# A nanobody against acyl carrier protein

The starting design was a nanobody that lay against an acyl carrier protein from Bacillota, using all three CDR loops and part of its framework. Every complex described here was modeled, and every binding outcome is a prediction from those models, not a measurement.

Target sequence: MMSRKEIMDKIQDIFRNNFDDDTLIITESTSAQDIEDWDSFEQMRLIVAMEHEFKIKLDIRAVAALKDVGDMSRLIEKKLSIAQ

Starting nanobody: QVQLQESGGGSVQPGGSLTLSCAASGYPFSSLNMGWFRQAPGKENEGVAAISARDGLTTYADSVKGRFTISRDNAKDTVYLRMNSLKPEDTAIYYCASLPLGKGWGVPFAYWGQGTQVTVSS

Folding the sequences together gives this model.
Amino acid sequence: MMSRKEIMDKIQDIFRNNFDDDTLIITESTSAQDIEDWDSFEQMRLIVAMEHEFKIKLDIRAVAALKDVGDMSRLIEKKLSIAQ
Amino acid sequence: QVQLQESGGGSVQPGGSLTLSCAASGYPFSSLNMGWFRQAPGKENEGVAAISARDGLTTYADSVKGRFTISRDNAKDTVYLRMNSLKPEDTAIYYCASLPLGKGWGVPFAYWGQGTQVTVSS
């Protein structure tokens, strides 16, 4: 099973690619307040990238309830454990 | 307040094509990021495609890349989804939405259409 650290490392790569910034540091407390360009279109790009990377489907309502990257990592971890 | 109305749904055989339209009113359309979402019975509501208001960039779910094209016509306040090479797994209610006006994941989606049914079956 993928660890929380592995999930966070993959999320950081996704964010760096999405925002074209190889220096971007992502933590569990990262939210839209920390990234200037994180609008609703970029939110869709991030969701699509997460689904691709982790081979999961994310319900739009569940994603709308998240507050930060830590919440997203926990949602991904839960989805991965159910898929086994 | 944005009002969205989808049209163009229907039944088609596998391999067929449909084009969905979504007419918007009640807000400056050229300022709205727009998306198409779909939900089949018993499944999650998933994003299909989105198009940016600012620069017209697009993104697609892996399951539809290469087969579906989102576009917008700001003169007609309309967003389109051209669907080619349709498969039974594309069967769903398709919703047009103006994407959330805020930032990040915790922002509710602003407005949704009523949905249009697409059925792909032999």

Numbering runs sequentially along each chain and follows no antibody scheme. CDR2 covered target F41 and M44, while N33 in CDR1 hydrogen-bonded to target D39 and S40. CDR3 set W105 among target W38, L66, M72 and their neighbors. In the framework, F37 and N45 met target I60, and E44 and E46 formed salt bridges with target K79 and K57, respectively.

Each variant was built on the baseline, the best design so far, and compared with it. Substitutions were carried forward only where stated.

## CDR2 and CDR3 on either side of target S40

The L57R, G106Y variant looked like an improvement in the prediction and became the baseline. In CDR2, R57 kept leucine's contact with target F41 and added a salt bridge to target E42, despite the nearby positive charge of target R45. In CDR3, Y106 only grazed the target and lost glycine's backbone hydrogen bond to target L66. The salt bridge is a plausible source of the gain, but neither substitution was tested alone.

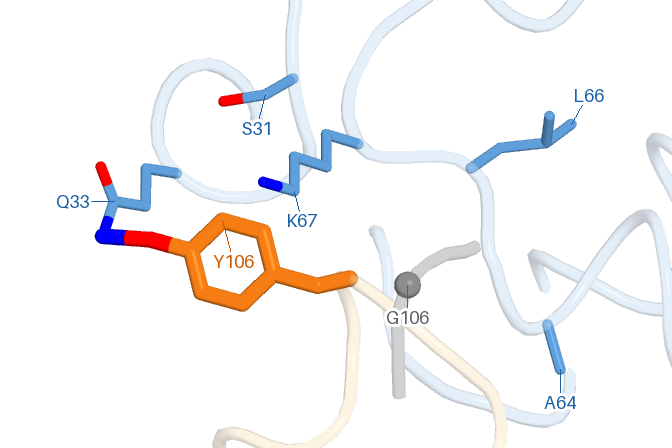
G106Y near target A64, L66 and K67, with the old side chain gray, the new one orange and target residues blue. Here and below, any dashes link polar atoms that lie close in one sampled model; only those that persist from model to model count as bonds in the text.

When A50Y and P108L were introduced, the modeled complex was about as tight as before. Y50 in CDR2 touched target F41 and M44, as alanine had, while L108 gave up proline's contact with target A64. The framework also lost contacts with target M44 and D59.

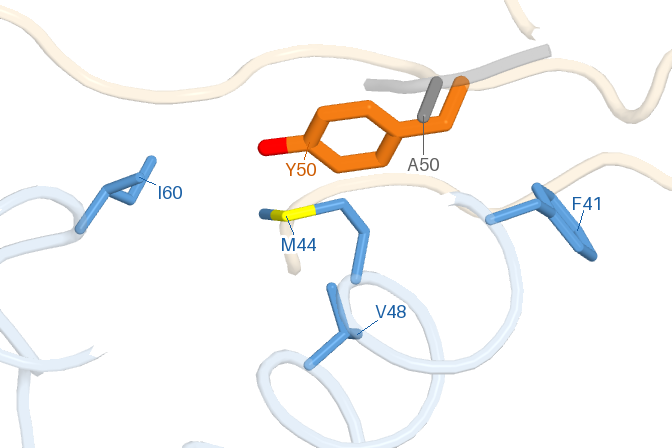
A50Y beside target F41, M44, V48 and I60.

With N33I and T59I, the binder was predicted to grip far worse. I33 exchanged a hydrogen bond to target S40 for nonpolar contact, I59 kept threonine's partners, and binder E44 lost its salt bridge. Isoleucine's side chain cannot hydrogen-bond, which may have mattered at either position.

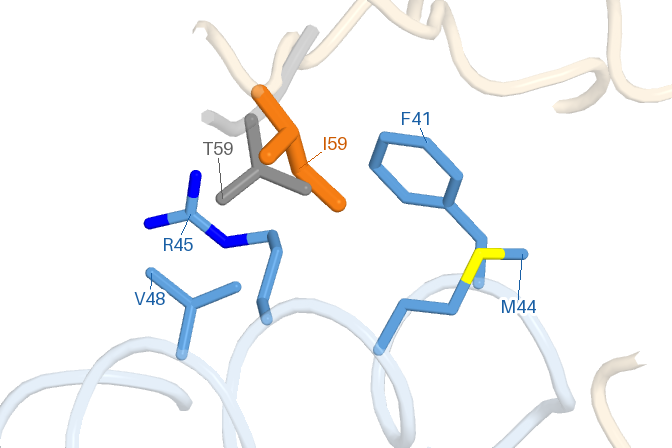
T59I among target F41, M44, R45 and V48.

The variant with R57L, W105F, Y106L and V107L was computed to preserve affinity. L57 lost the bridge to target E42. Where tryptophan had touched target A32 and W38, F105 reached target W38, L66, D68 and M72. L106 met target K67, and L107 stayed peripheral. Better CDR3 packing may have offset the lost charge pair.

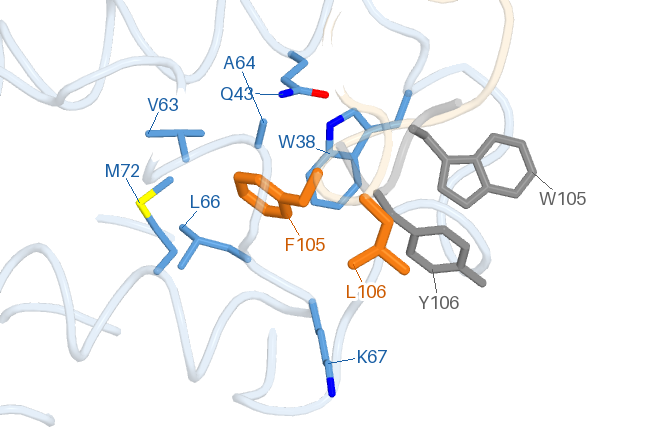
W105F and Y106L near target W38, L66, K67 and M72, with the old binder laid onto the new pose.

After P100V and W105Y, the binder was expected to bind tighter, and both substitutions joined the baseline. V100 kept the backbone hydrogen bond to target S40, and binder L99 gained another. Y105 lay against target L66 and K67 instead of A32 and W38. Removing proline's constraint may have let CDR3 settle differently, though the tyrosine could equally have helped.

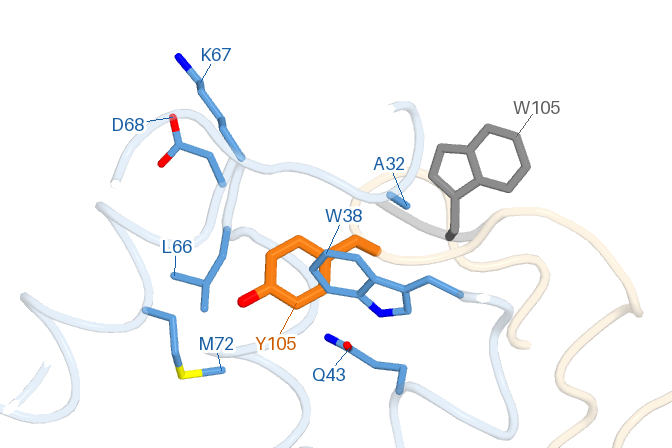
W105Y with target A32, W38, L66 and K67.

Predicted binding after S52N, T59S, Y105L and Y106F deteriorated sharply. N52 still touched target F41, but the smaller S59 lost target M44. L105 left target L66 and made a backbone hydrogen bond to target A32, while F106 extended its contacts to target W38, Q43 and M72. Broader packing at one position did not ensure a better design.

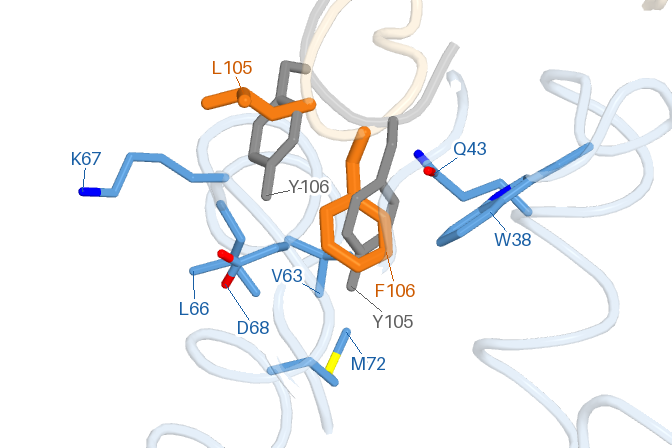
Y106F and Y105L near target W38, Q43, L66 and K67.

The R57L, T58Y, L99T, Y106S variant looked like a step backward in the model. L57 lost the bridge to target E42, and T99 lost the backbone bond to target S40. The small S106 touched target A32 in place of L66, K67 and D68, while Y58 remained marginal. Any of these losses could have contributed.

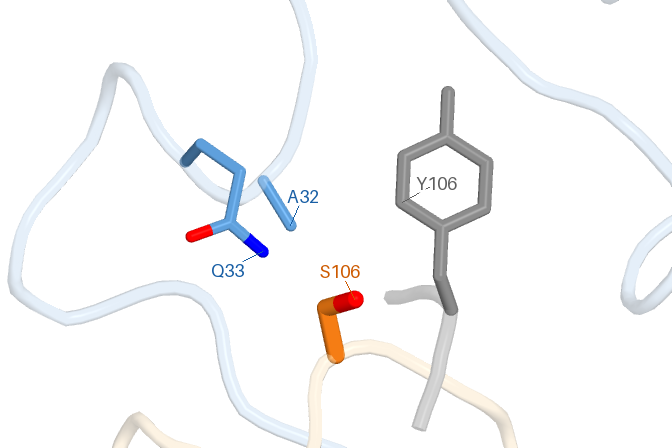
Y106S near target A32 and Q33, with the old binder laid onto the new pose.

## The patch around target M44 and the tip of CDR3

When A50Y and V107T were introduced, the predicted complex was weaker. Y50 found no partners beyond alanine's, and position 107 had no stable contact before or after. Binder F37 lost target M44, and binder N45 lost its backbone bonds to target D59 and I60, suggesting that the bulky ring displaced the neighboring framework in this pose.

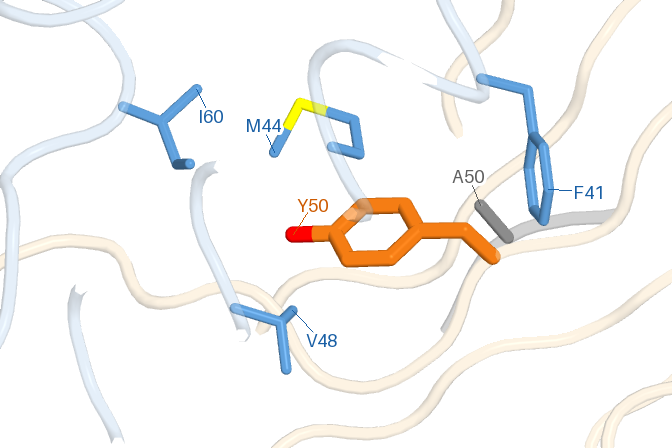
A50Y with target F41, M44, V48 and I60.

With V100M, K103Y, Y105F and P108F, the modeled grip was about the same. Y103 reached target Q33, where lysine had made no lasting contact, and F105 added target W38, Q43 and M72 among its partners. M100, however, lost the backbone bond to target S40, and F108 found no stable partner. These CDR3 gains and losses may have canceled.

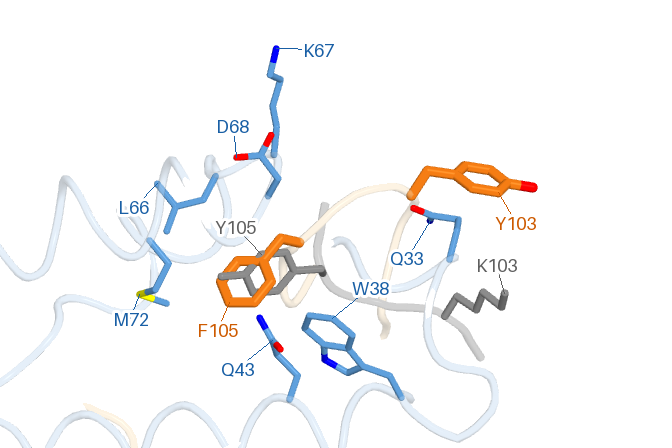
Y105F and K103Y near target Q33, W38, L66 and M72.

The T59N, Y105H variant was computed to lower affinity greatly. N59 kept target F41 and R45 but lost M44, and H105 left target L66 and K67 to merely brush A32. Both substitutions reduced nonpolar surface at contact positions, a possible reason for the decline.

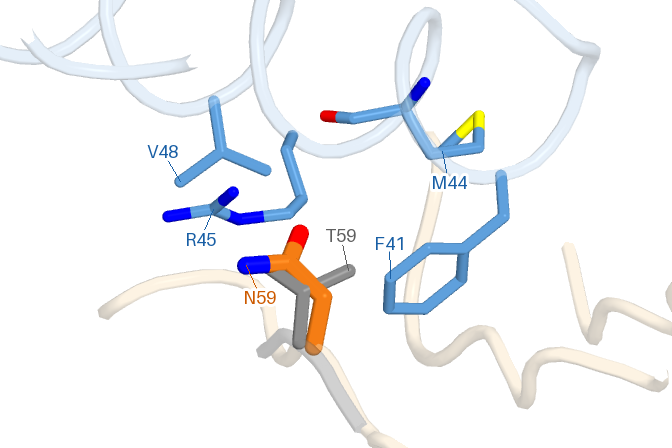
T59N beside target F41, M44 and R45.

After A50F and R57N, the binder was expected to bind more loosely. F50 kept alanine's partners, but binder N45 again lost its backbone bonds to target D59 and I60. Neutral N57 could not form the salt bridge to target E42, although binder R54 took one up. Crowding at position 50 may again have disturbed the framework.

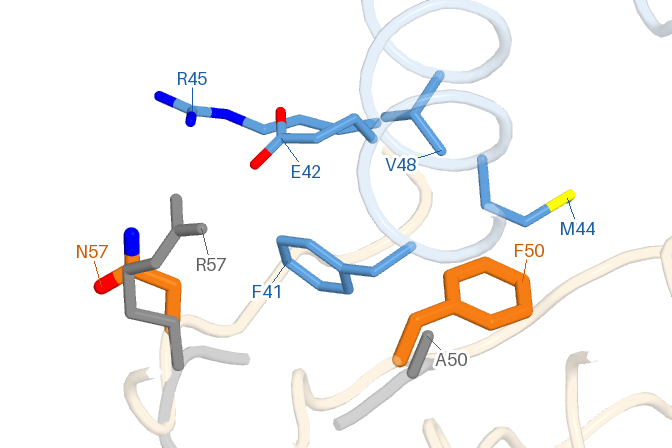
A50F and R57N near target F41, E42 and M44.

Modeled binding after R57L, K103R, G104R and Y105R deteriorated severely. R103 and R104 found no stable partners, R105 traded target L66 and K67 for Q33, and L57 lost the bridge to target E42. Although the target is acidic in this region, none of the new arginines formed a salt bridge.

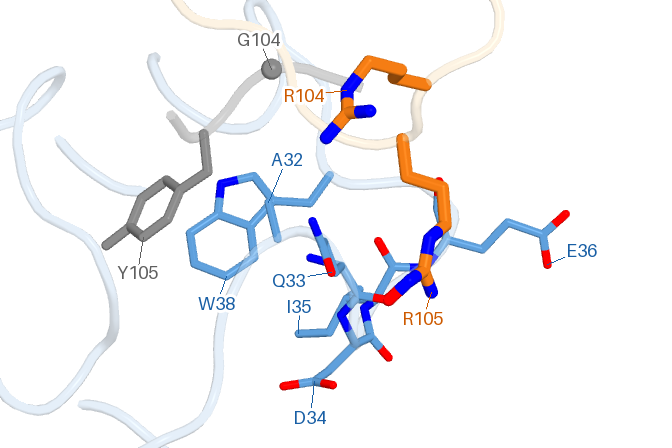
Y105R and G104R near target Q33, D34 and E36, with the old binder laid onto the new pose.

The A50Y, G104R, V107T, P108L variant looked like an improvement in the prediction, and all four substitutions entered the baseline. The pose shifted, and Y50 reached target V48 as well as F41 and M44. Previously peripheral positions engaged, with T107 against target K67 and L108 against target S40, while R104 had no stable contact. Binder L101 gained target W38 and Q43, and binder N33 regained its bond to target D39, though binder T59 lost target M44.

Each of these substitutions had appeared in an earlier variant that brought no gain. Their value therefore seems to have depended on the combination, perhaps because the shifted pose accommodated the tyrosine.

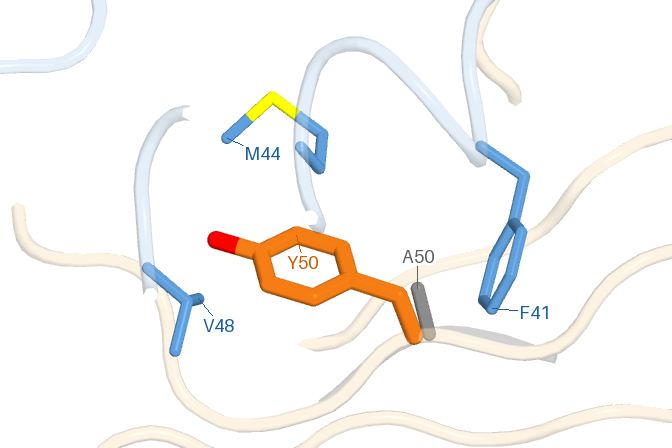
A50Y alongside target F41, M44 and V48.

## The target segment from W38 to R45

When T58L, L99M, L101H and Y106W were introduced, the computed complex was much weaker. L101 had lain along target W38, D39, S40 and Q43, whereas the more polar histidine only grazed D39. M99 lost the backbone bond to target S40, W106 lost tyrosine's packing against target A32 and Q33, and L58 stayed marginal. CDR3 appeared to have loosened at several points.

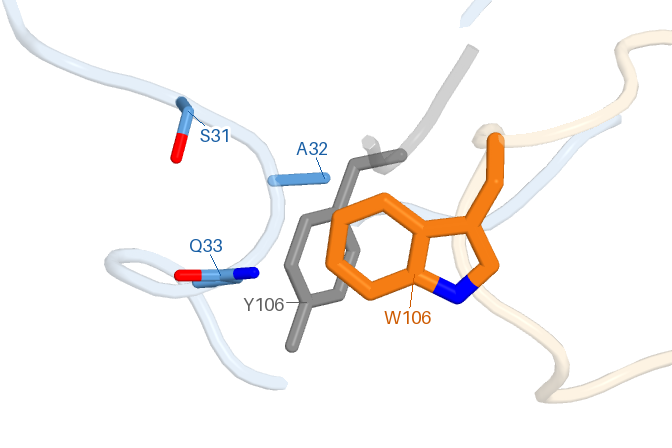
Y106W near target S31, A32 and Q33.

With Y50F and R57K, the predicted grip hardly changed. F50 held target F41 and M44 but lost V48, and K57 stayed on target F41 without the bridge to E42. Neither the tyrosine hydroxyl nor that salt bridge seemed essential here.

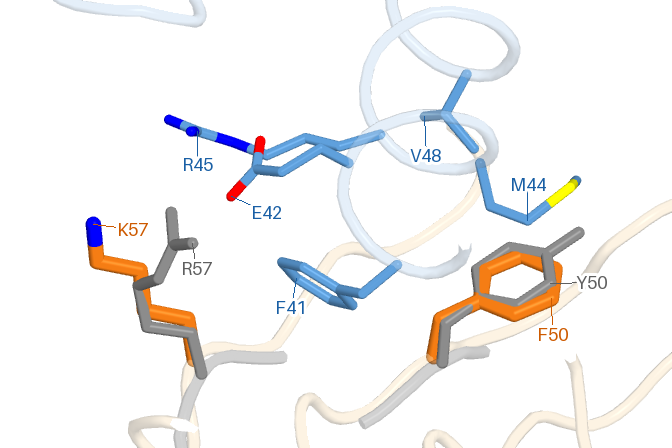
Y50F and R57K beside target F41, E42, M44 and V48.

The N33S, L101I variant was predicted to be strongly affinity-lowering. The shorter S33 lost asparagine's hydrogen bonds to target D39 and S40. I101, branched closer to the backbone than leucine, kept target D39 and S40 but lost W38 and Q43. Both changes conserved general chemistry, so reach and shape probably mattered at one or both sites.

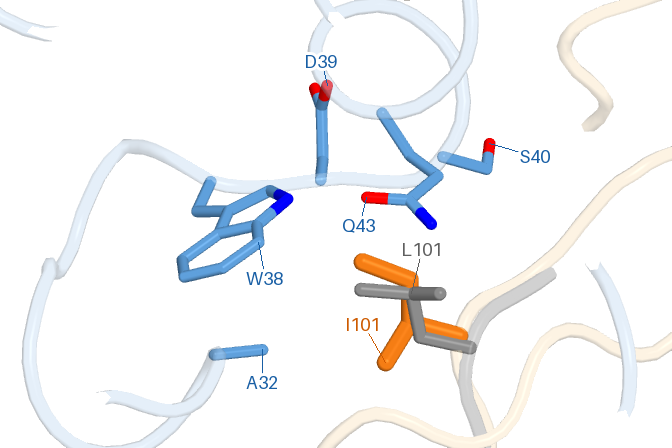
L101I with target W38, D39, S40 and Q43.

After S52F, R57L, V100Y and L108G, the binder was expected to bind far more loosely. Binder S52 and R57 had both touched target F41, and L108 had rested on target S40, which V100 only brushed. The variant could not be placed reliably, so no new contacts explain the result.

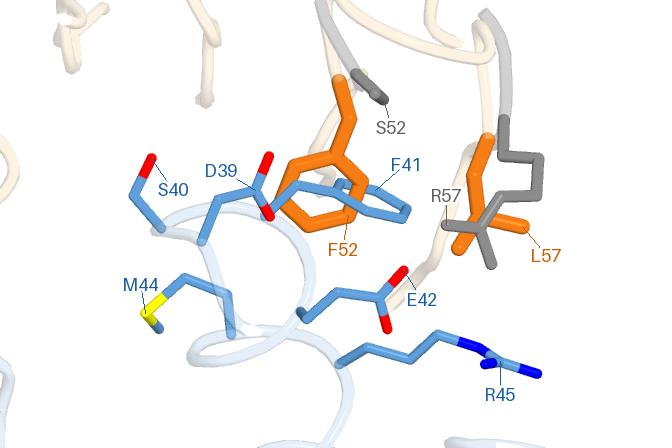
R57L and S52F near target F41, E42 and R45, with the variant laid onto the earlier design's pose.

Computed binding after R54D, R57L, L99S and T107L deteriorated greatly. R54 had formed salt bridges with target D39 and E42, and R57 with E42, while L99 and T107 had met target S40 and K67, respectively. An aspartate facing that acidic patch could be repelled, but the new pose was too uncertain to show this.

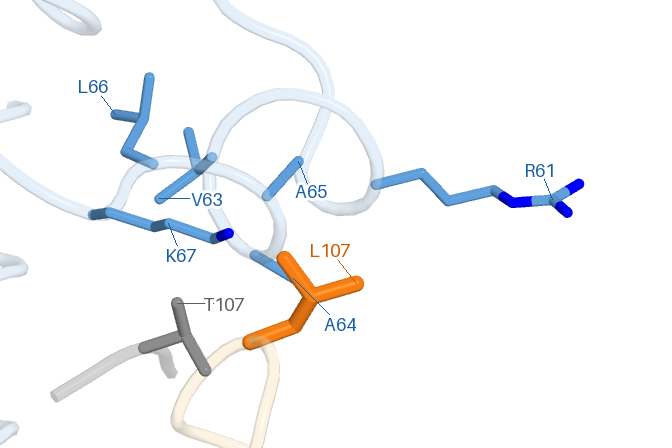
T107L near target A64, L66 and K67, with the variant laid onto the earlier design's pose.

The Y50K, R54Q variant looked like a large step backward in the prediction. It put a charge where tyrosine had met the nonpolar target residues F41, M44 and V48, and removed the charge paired with target D39 and E42. Either could be costly, though no dependable pose emerged to distinguish them.

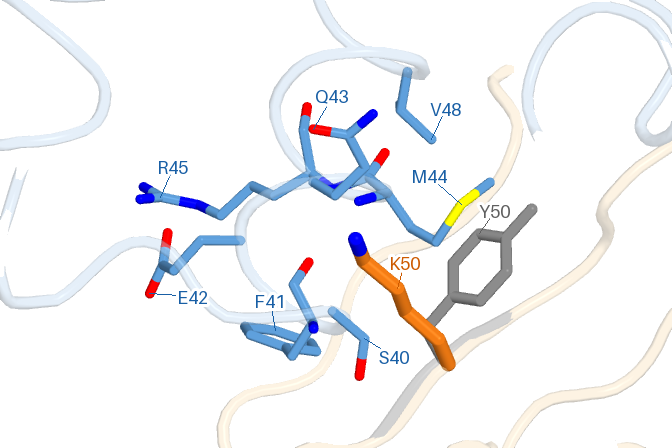
Y50K near target F41, M44 and V48, with the variant laid onto the earlier design's pose.

## The whole interface

The best design carried A50Y, L57R, P100V, G104R, W105Y, G106Y, V107T and P108L. It was predicted to bind far better than the start, with a confidently modeled interface.

Final nanobody: QVQLQESGGGSVQPGGSLTLSCAASGYPFSSLNMGWFRQAPGKENEGVAYISARDGRTTYADSVKGRFTISRDNAKDTVYLRMNSLKPEDTAIYYCASLVLGKRYYTLFAYWGQGTQVTVSS

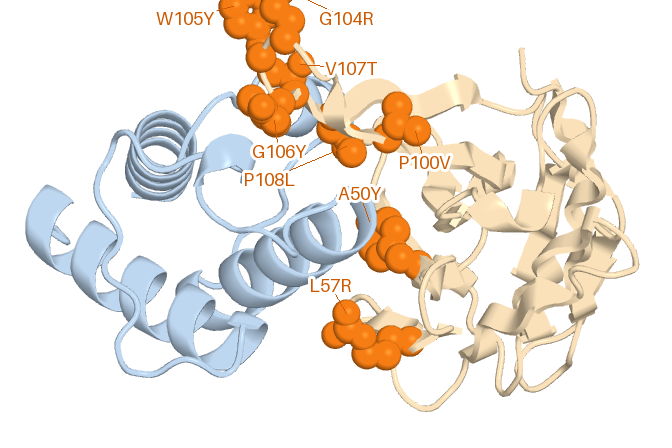
The final complex, with the target pale blue, the binder pale orange and side chains that differ from the start as orange spheres.

The predictions favored a binder that covered the nonpolar patch of target F41, M44 and V48 while satisfying the polar residues beside it. Because substitutions always came in groups, the preferences at single positions remain inferences.

In CDR2, they favored tyrosine or phenylalanine at position 50 when accompanied by the final CDR3, threonine at 59, arginine at 54 facing target D39 and E42, and arginine or lysine at 57 lying across target F41. Around target W38 to Q43, they favored the hydrogen bonds of binder N33, the backbone bond of L99 and the shape of L101. Every improved or comparable variant kept tryptophan, tyrosine or phenylalanine at binder position 105. The framework completed the interface by packing against target I60 and pairing with target K57 and K79.

The predictions disfavored variants that replaced binder N33, T59, L99 or L101, removed the positive charge at 54, put lysine at 50 or filled the CDR3 tip with arginines. A large ring at position 50 accompanied a predicted gain only when CDR3 changed with it and the pose shifted, so the two loops are best considered together.